Nanobody mutations at a helical site on an archaeal DNA-binding protein

A lone phenylalanine is the only aromatic residue at this site on the target, an archaeal DNA-binding protein. It belongs to a hydrophobic patch on a helical surface, with glutamates on one side and a few basic residues on the other.

Target sequence: MDYKDLATKWFNKANNDLIAGKYILTMPDPPADIICFHSQQSVEKYLKGFLAFHKLEIPRTHELEELISRCEEIDSEFSELHEISSELSSYAVDVRYPMEGNYDVTIEEARRAIDIAGKIKIFVLNKLKLS

Starting nanobody: QVQLVETGGGLVQTGGSLRLSCKASGRTLDLYVMGWFRQAPGKERDFVAKIQWRSGSTTYADSVKGRFTISRDNASNMVYLLMNNLKPEDTAVYYCAARELLSLGNSELEKFQYWGQGTQVTVSS

Residues are numbered sequentially along each chain, not by an antibody scheme. All structures here are computed, as is every verdict on whether a mutation helps, harms or preserves binding.

At the start, the nanobody's CDR3 covers the patch around target Phe123 and pairs its Arg99 and Lys111 with target Glu80 and Glu77. CDR2 faces target Glu83 and Glu87, while CDR1 lies near target Arg112.

1. S55T alters a CDR2 serine that makes a backbone hydrogen bond with target Glu83. If tested, the mutant should come out behind the starting design. Thr55 rests against Glu83 without that bond, and salt bridges to target Arg112 and Lys119 disappear elsewhere, so the added methyl may nudge the whole nanobody.

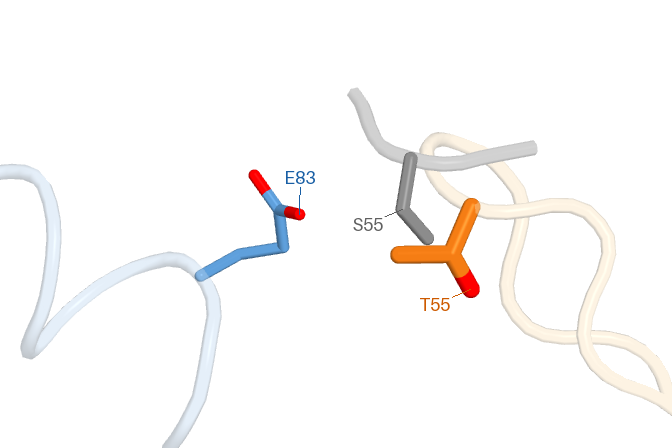
S55T beside target Glu83, with the old side chain gray, the new one orange and target residues blue. Dashes in these pictures mark polar contacts in a single prediction; the text follows the consensus of the predictions, so the two can differ.

2. Q52R and R54K change CDR2, where Gln52 only grazes target Glu80 and Glu83, and Arg54 forms salt bridges with Glu83 and Glu87 close to the like-charged Arg112. Predicted binding surpasses that of the starting design, and both mutations are kept. Arg52 hydrogen-bonds to target Ser79 and lies along Glu80 and Glu83, while Lys54 hardly reaches the surface. The new bonds or the relief of repulsion could each be responsible.

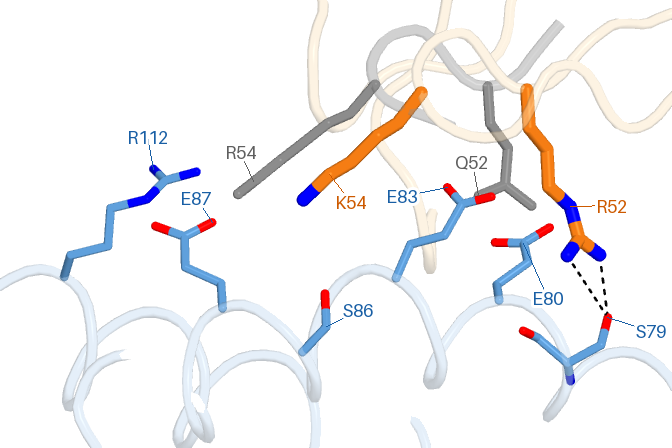
Q52R and R54K with target Ser79, Glu80, Glu83, Glu87 and Arg112.

3. S55D replaces the serine bonded to target Glu83. L102Y replaces a CDR3 leucine that makes a backbone hydrogen bond with target Glu80 and nestles among Leu81, Ile84, Ile120 and Phe123. Computed affinity falls sharply, and no reliable binding mode emerges. Aspartate may repel Glu83, tyrosine may overfill the patch, or both.

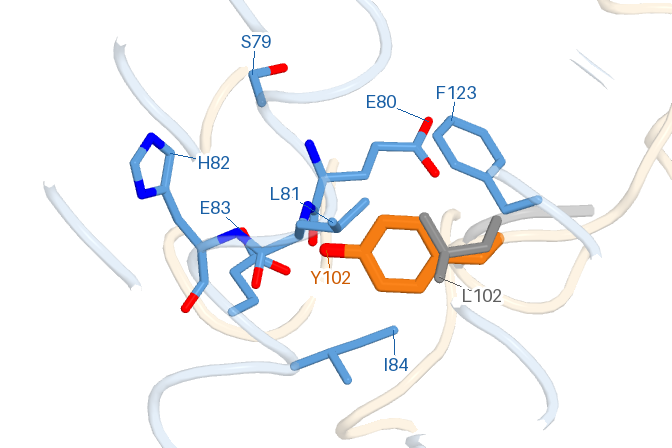
L102Y overlaid on the earlier design's pose, near target Leu81, Ile84 and Phe123.

4. L31E changes a CDR1 leucine that now only brushes target Ile84, Arg112 and their neighbors, and R52Y removes the arginine bonded to target Ser79. The mutant should come out about level with the best design so far and is not kept. Glu31 forms salt bridges with target Arg112 and Lys119, though near the acidic Glu87 and Asp115. Tyr52 hydrogen-bonds to Glu80 instead of Ser79. Gains and losses may cancel.

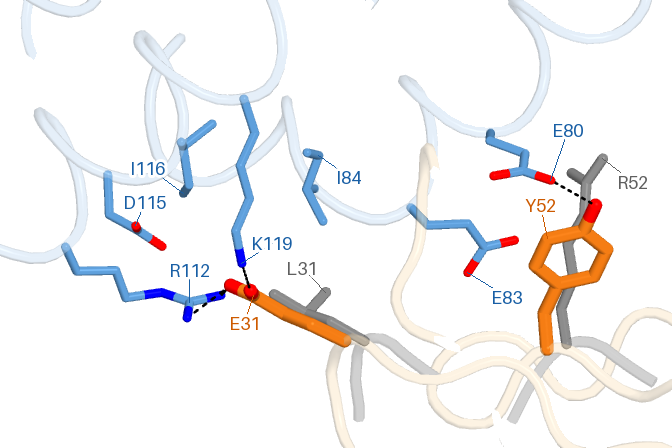
L31E and R52Y with target Glu80, Glu83, Arg112, Asp115 and Lys119.

5. L104I swaps a CDR3 leucine lying against target Asn126 for its isomer. Modelled binding resembles that of the best design so far, so leucine stays. Ile104 reaches target Ile122 as well, to no evident benefit, suggesting that this edge of the patch accepts either shape.

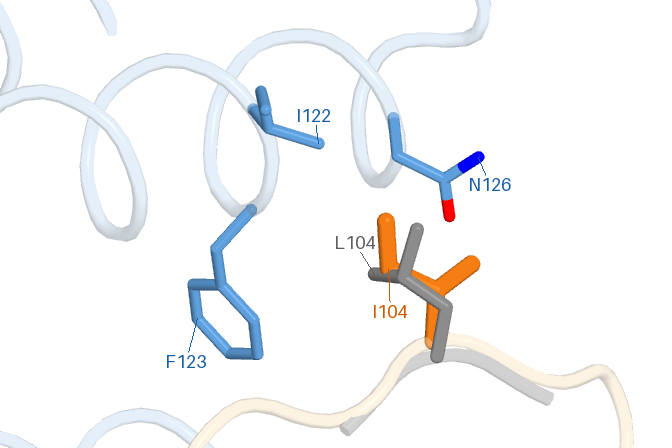
L104I beside target Ile122, Phe123 and Asn126.

6. L102T, on its own, changes the leucine seated among target Leu81, Ile84, Ile120 and Phe123. Predicted affinity drops steeply, and the nanobody can no longer be placed with confidence. Threonine is shorter and partly polar, and probably cannot supply the snug hydrophobic fit that anchors CDR3.

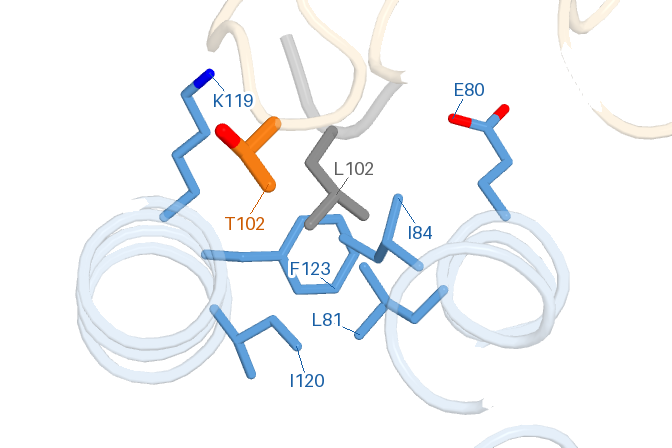
L102T among target Leu81, Ile84, Ile120 and Phe123.

7. K54H alters a lysine that scarcely meets target Glu83 and Ser86, and L101H a CDR3 leucine resting on target Glu80 and Ile84. The mutant should come out far behind the best design so far, and it has no dependable pose. A polar ring may be a poor substitute for Leu101, though the effects cannot be separated.

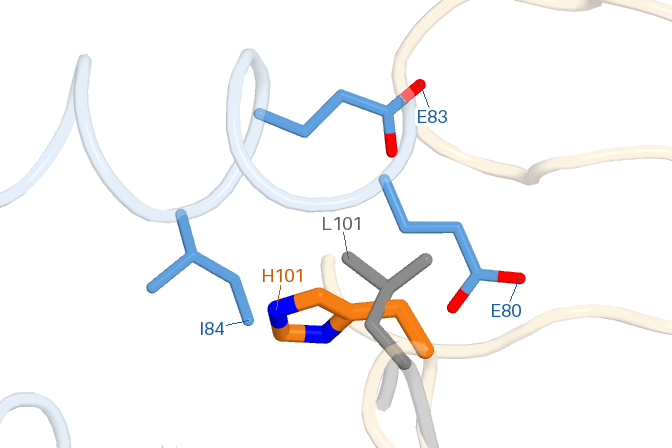
L101H overlaid on the earlier design's pose, near target Glu80, Glu83 and Ile84.

8. L29F changes a CDR1 residue with no persistent target contact, and R52K shortens the arginine bonded to target Ser79. Predicted binding is much like that of the best design so far, and neither is adopted. Phe29 also stays off the target, while Lys52 retains only contact with Glu83. The Ser79 bonds therefore seem dispensable in this background.

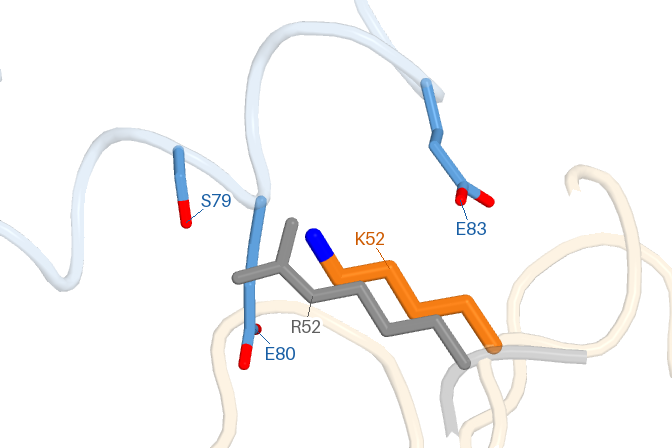
R52K beside target Ser79, Glu80 and Glu83.

9. L31D replaces the leucine that skims target Glu83, Ile84, Glu87 and Arg112. Computed affinity increases, and the mutation is carried forward. Asp31 forms salt bridges with target Arg112 and Lys119, despite nearby Asp115. A carboxylate apparently uses this basic spot better than a loosely held leucine. Glu31 made the same bridges without a gain, but it came with R52Y and also approached Glu87.

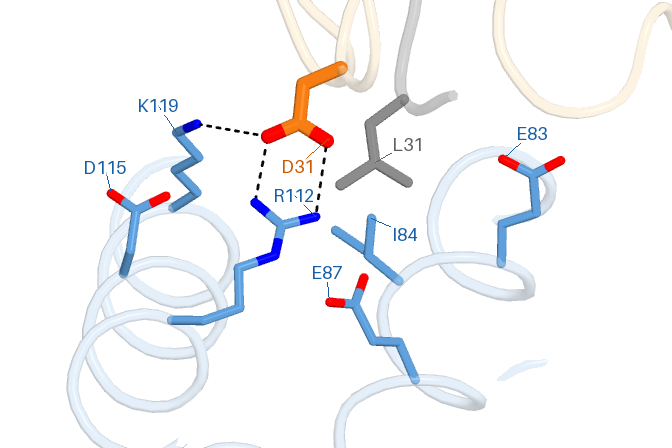
L31D with target Glu87, Arg112, Asp115 and Lys119.

10. R52Q and K54R restore the original CDR2. At this point Arg52 forms a salt bridge with target Glu83, and Lys54 is only just in reach of Glu83 and Glu87. The mutant should come out ahead of the best design so far, and both mutations are kept. Gln52 hydrogen-bonds to target Ser79 and lies on Glu80, while Arg54 bridges to Glu87. Asp31 loses Lys119 but keeps Arg112. The opposite swap was favored earlier, so the preference may depend on Asp31, which could offset the repulsion between Arg54 and target Arg112.

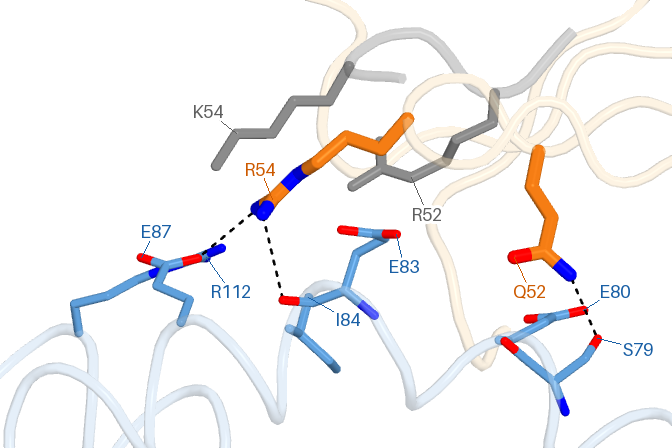
R52Q and K54R with target Ser79, Glu80, Glu83, Glu87 and Arg112.

11. L101E puts an acid in place of the leucine resting on target Glu80. Modelled binding trails that of the best design so far by a wide margin. The pose shifts: Glu101 pairs with target Arg112 and Lys119, near Glu87 and Asp115, and CDR2 loses contacts with Ser79, Glu80 and Glu83. The new salt bridges seem to come at the cost of the original fit.

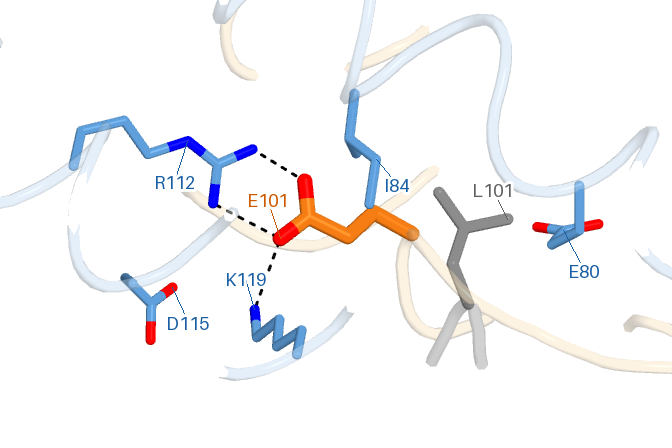
L101E with target Glu80, Ile84, Arg112, Asp115 and Lys119.

12. L102F enlarges the leucine against target Leu81, Ile120 and Phe123, and K111I removes the CDR3 salt bridge to target Glu77. Predicted affinity decreases greatly, with no trustworthy complex to inspect. Hydrophobicity alone may not be enough at position 102, although the missing bridge could also be to blame.

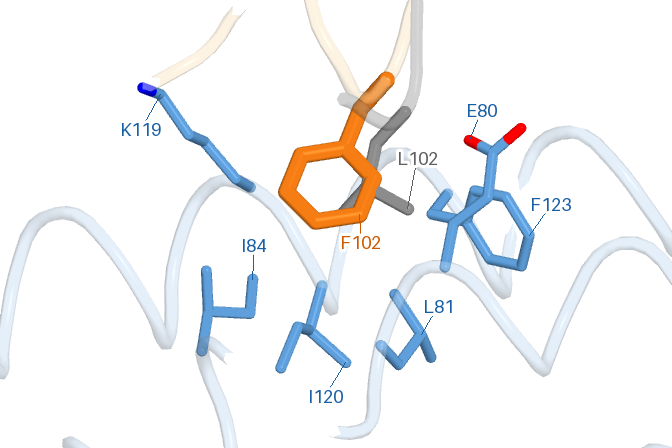
L102F among target Leu81, Ile84, Ile120 and Phe123.

13. R54N replaces the arginine that lies across target Glu83 and pairs with Glu87. If tested, the mutant should come out behind the best design so far. Asn54 still touches Glu83, but the salt bridge is gone, as is the bond from Gln52 to target Ser79. In this background, reaching Glu87 appears to be worth the proximity to Arg112.

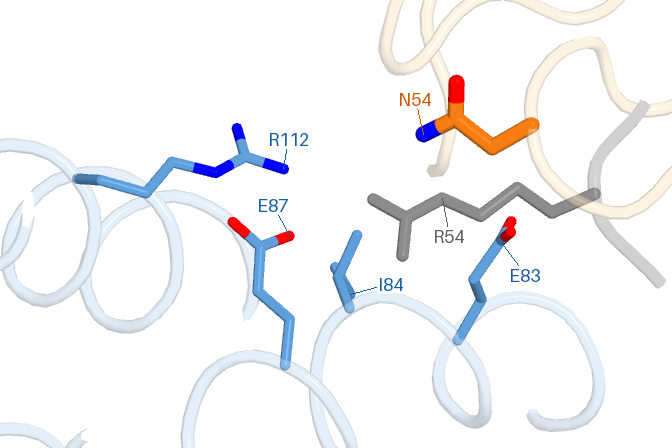
R54N beside target Glu83, Glu87 and Arg112.

14. R54H changes that same arginine, and L101N the leucine on target Glu80. Computed binding falls far short of the best design so far, and the placement is uncertain. Histidine probably cannot reproduce the bridge to target Glu87, and asparagine offers little nonpolar surface, so either could contribute.

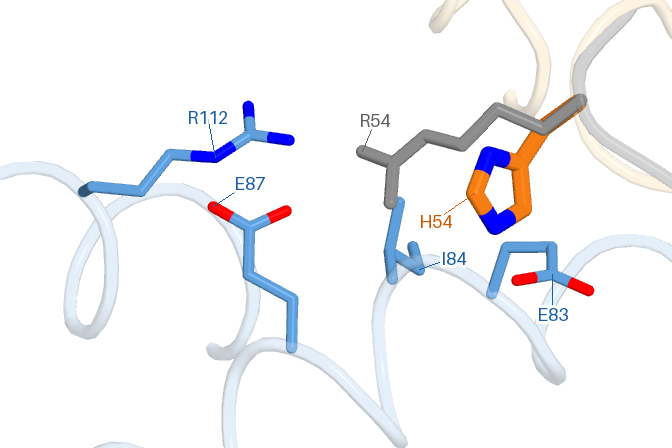
R54H overlaid on the earlier design's pose, near target Glu83, Glu87 and Arg112.

15. S57T alters a CDR2 serine with no lasting target contact, and L102K puts a charge where leucine meets target Leu81, Lys119, Ile120 and Phe123. Predicted affinity is much reduced, and no convincing pose is found. Lysine is the likelier cause, since its charge would sit in a hydrophobic patch beside target Lys119, but it is not tested alone.

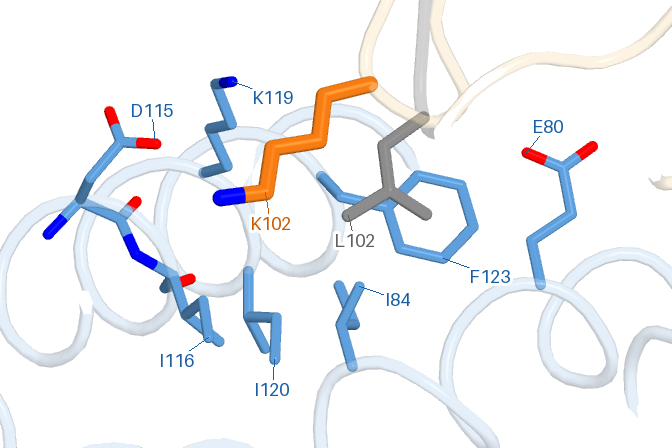
L102K overlaid on the earlier design's pose, near target Lys119, Ile120 and Phe123.

16. L101Q and L102A replace the adjacent leucines covering target Glu80 and the Phe123 patch. The mutant should come out far behind the best design so far, and its position on the target is unresolved. Together these mutations presumably strip away much of CDR3's hydrophobic contact.

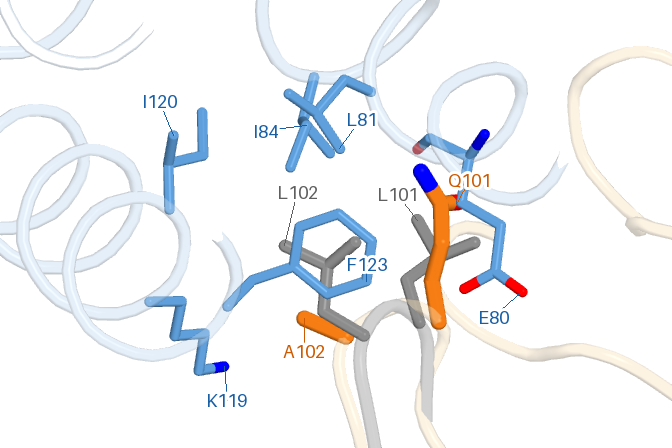
L101Q and L102A overlaid on the earlier design's pose, near target Glu80, Leu81 and Phe123.

17. S55N changes the serine against target Glu83, and E108Y removes a CDR3 glutamate close to the like-charged target Glu77. Modelled binding trails that of the best design so far badly. Asn55 still meets Glu83, Tyr108 makes no stable contact, and nanobody Lys111 now approaches target Lys127. That possible repulsion hardly explains so large a loss.

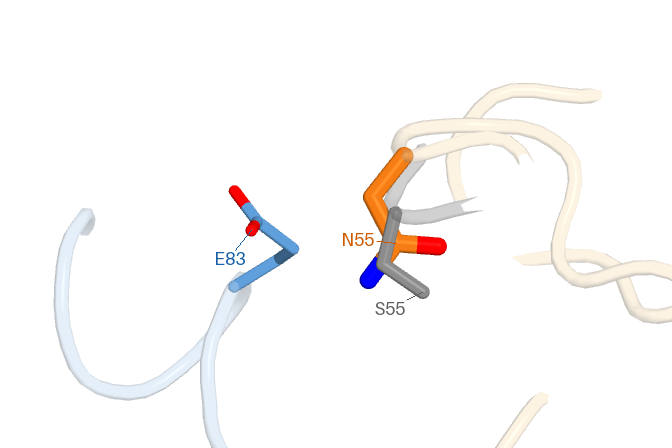
S55N beside target Glu83.

18. Q52K replaces the glutamine that hydrogen-bonds to target Ser79 and rests on Glu80. Expected affinity decreases, and the glutamine stays. Lys52 bonds to the Ser79 backbone and still lies on Glu80, so the contacts offer little explanation. It forms no salt bridge despite its acidic surroundings.

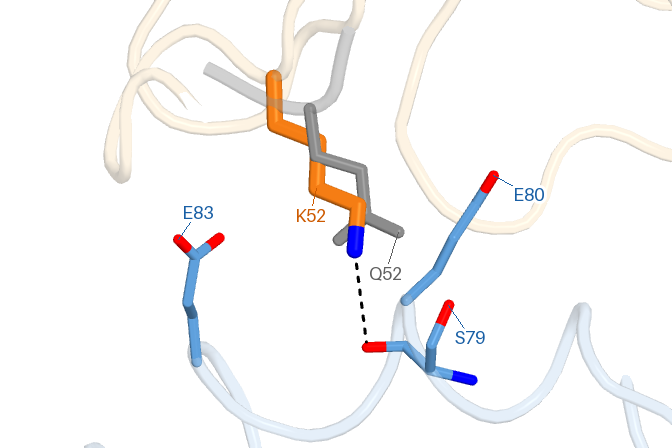
Q52K beside target Ser79, Glu80 and Glu83.

The best design overall is mutant 10, which has a confidently modelled interface and is predicted to bind far better than the start. Because the CDR2 mutations were reversed, its only net change is L31D.

Final nanobody: QVQLVETGGGLVQTGGSLRLSCKASGRTLDDYVMGWFRQAPGKERDFVAKIQWRSGSTTYADSVKGRFTISRDNASNMVYLLMNNLKPEDTAVYYCAARELLSLGNSELEKFQYWGQGTQVTVSS

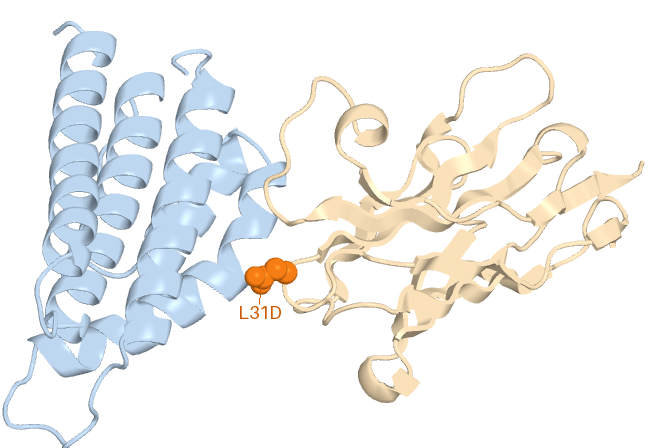
The final complex, with the target pale blue, the nanobody pale orange and the side chain that differs from the start as orange spheres.

The predictions favor a nanobody anchored by Leu102 against target Leu81, Ile120 and Phe123, with Leu101 on target Glu80. Every mutant altering either leucine fares far worse, though only L102T and L101E are tested alone. Position 104 accepts leucine or isoleucine. Around this core, the models favor aspartate at 31 for target Arg112 and, alongside it, arginine at 54 for Glu87, glutamine at 52 for Ser79 and a small serine at 55 against Glu83. Arg99 and Lys111 pair with target Glu80 and Glu77, although their individual worth is untested. The predictions argue against polar, charged or aromatic replacements for Leu101 and Leu102, larger side chains at 55, and adding a charge simply because an opposite one lies nearby.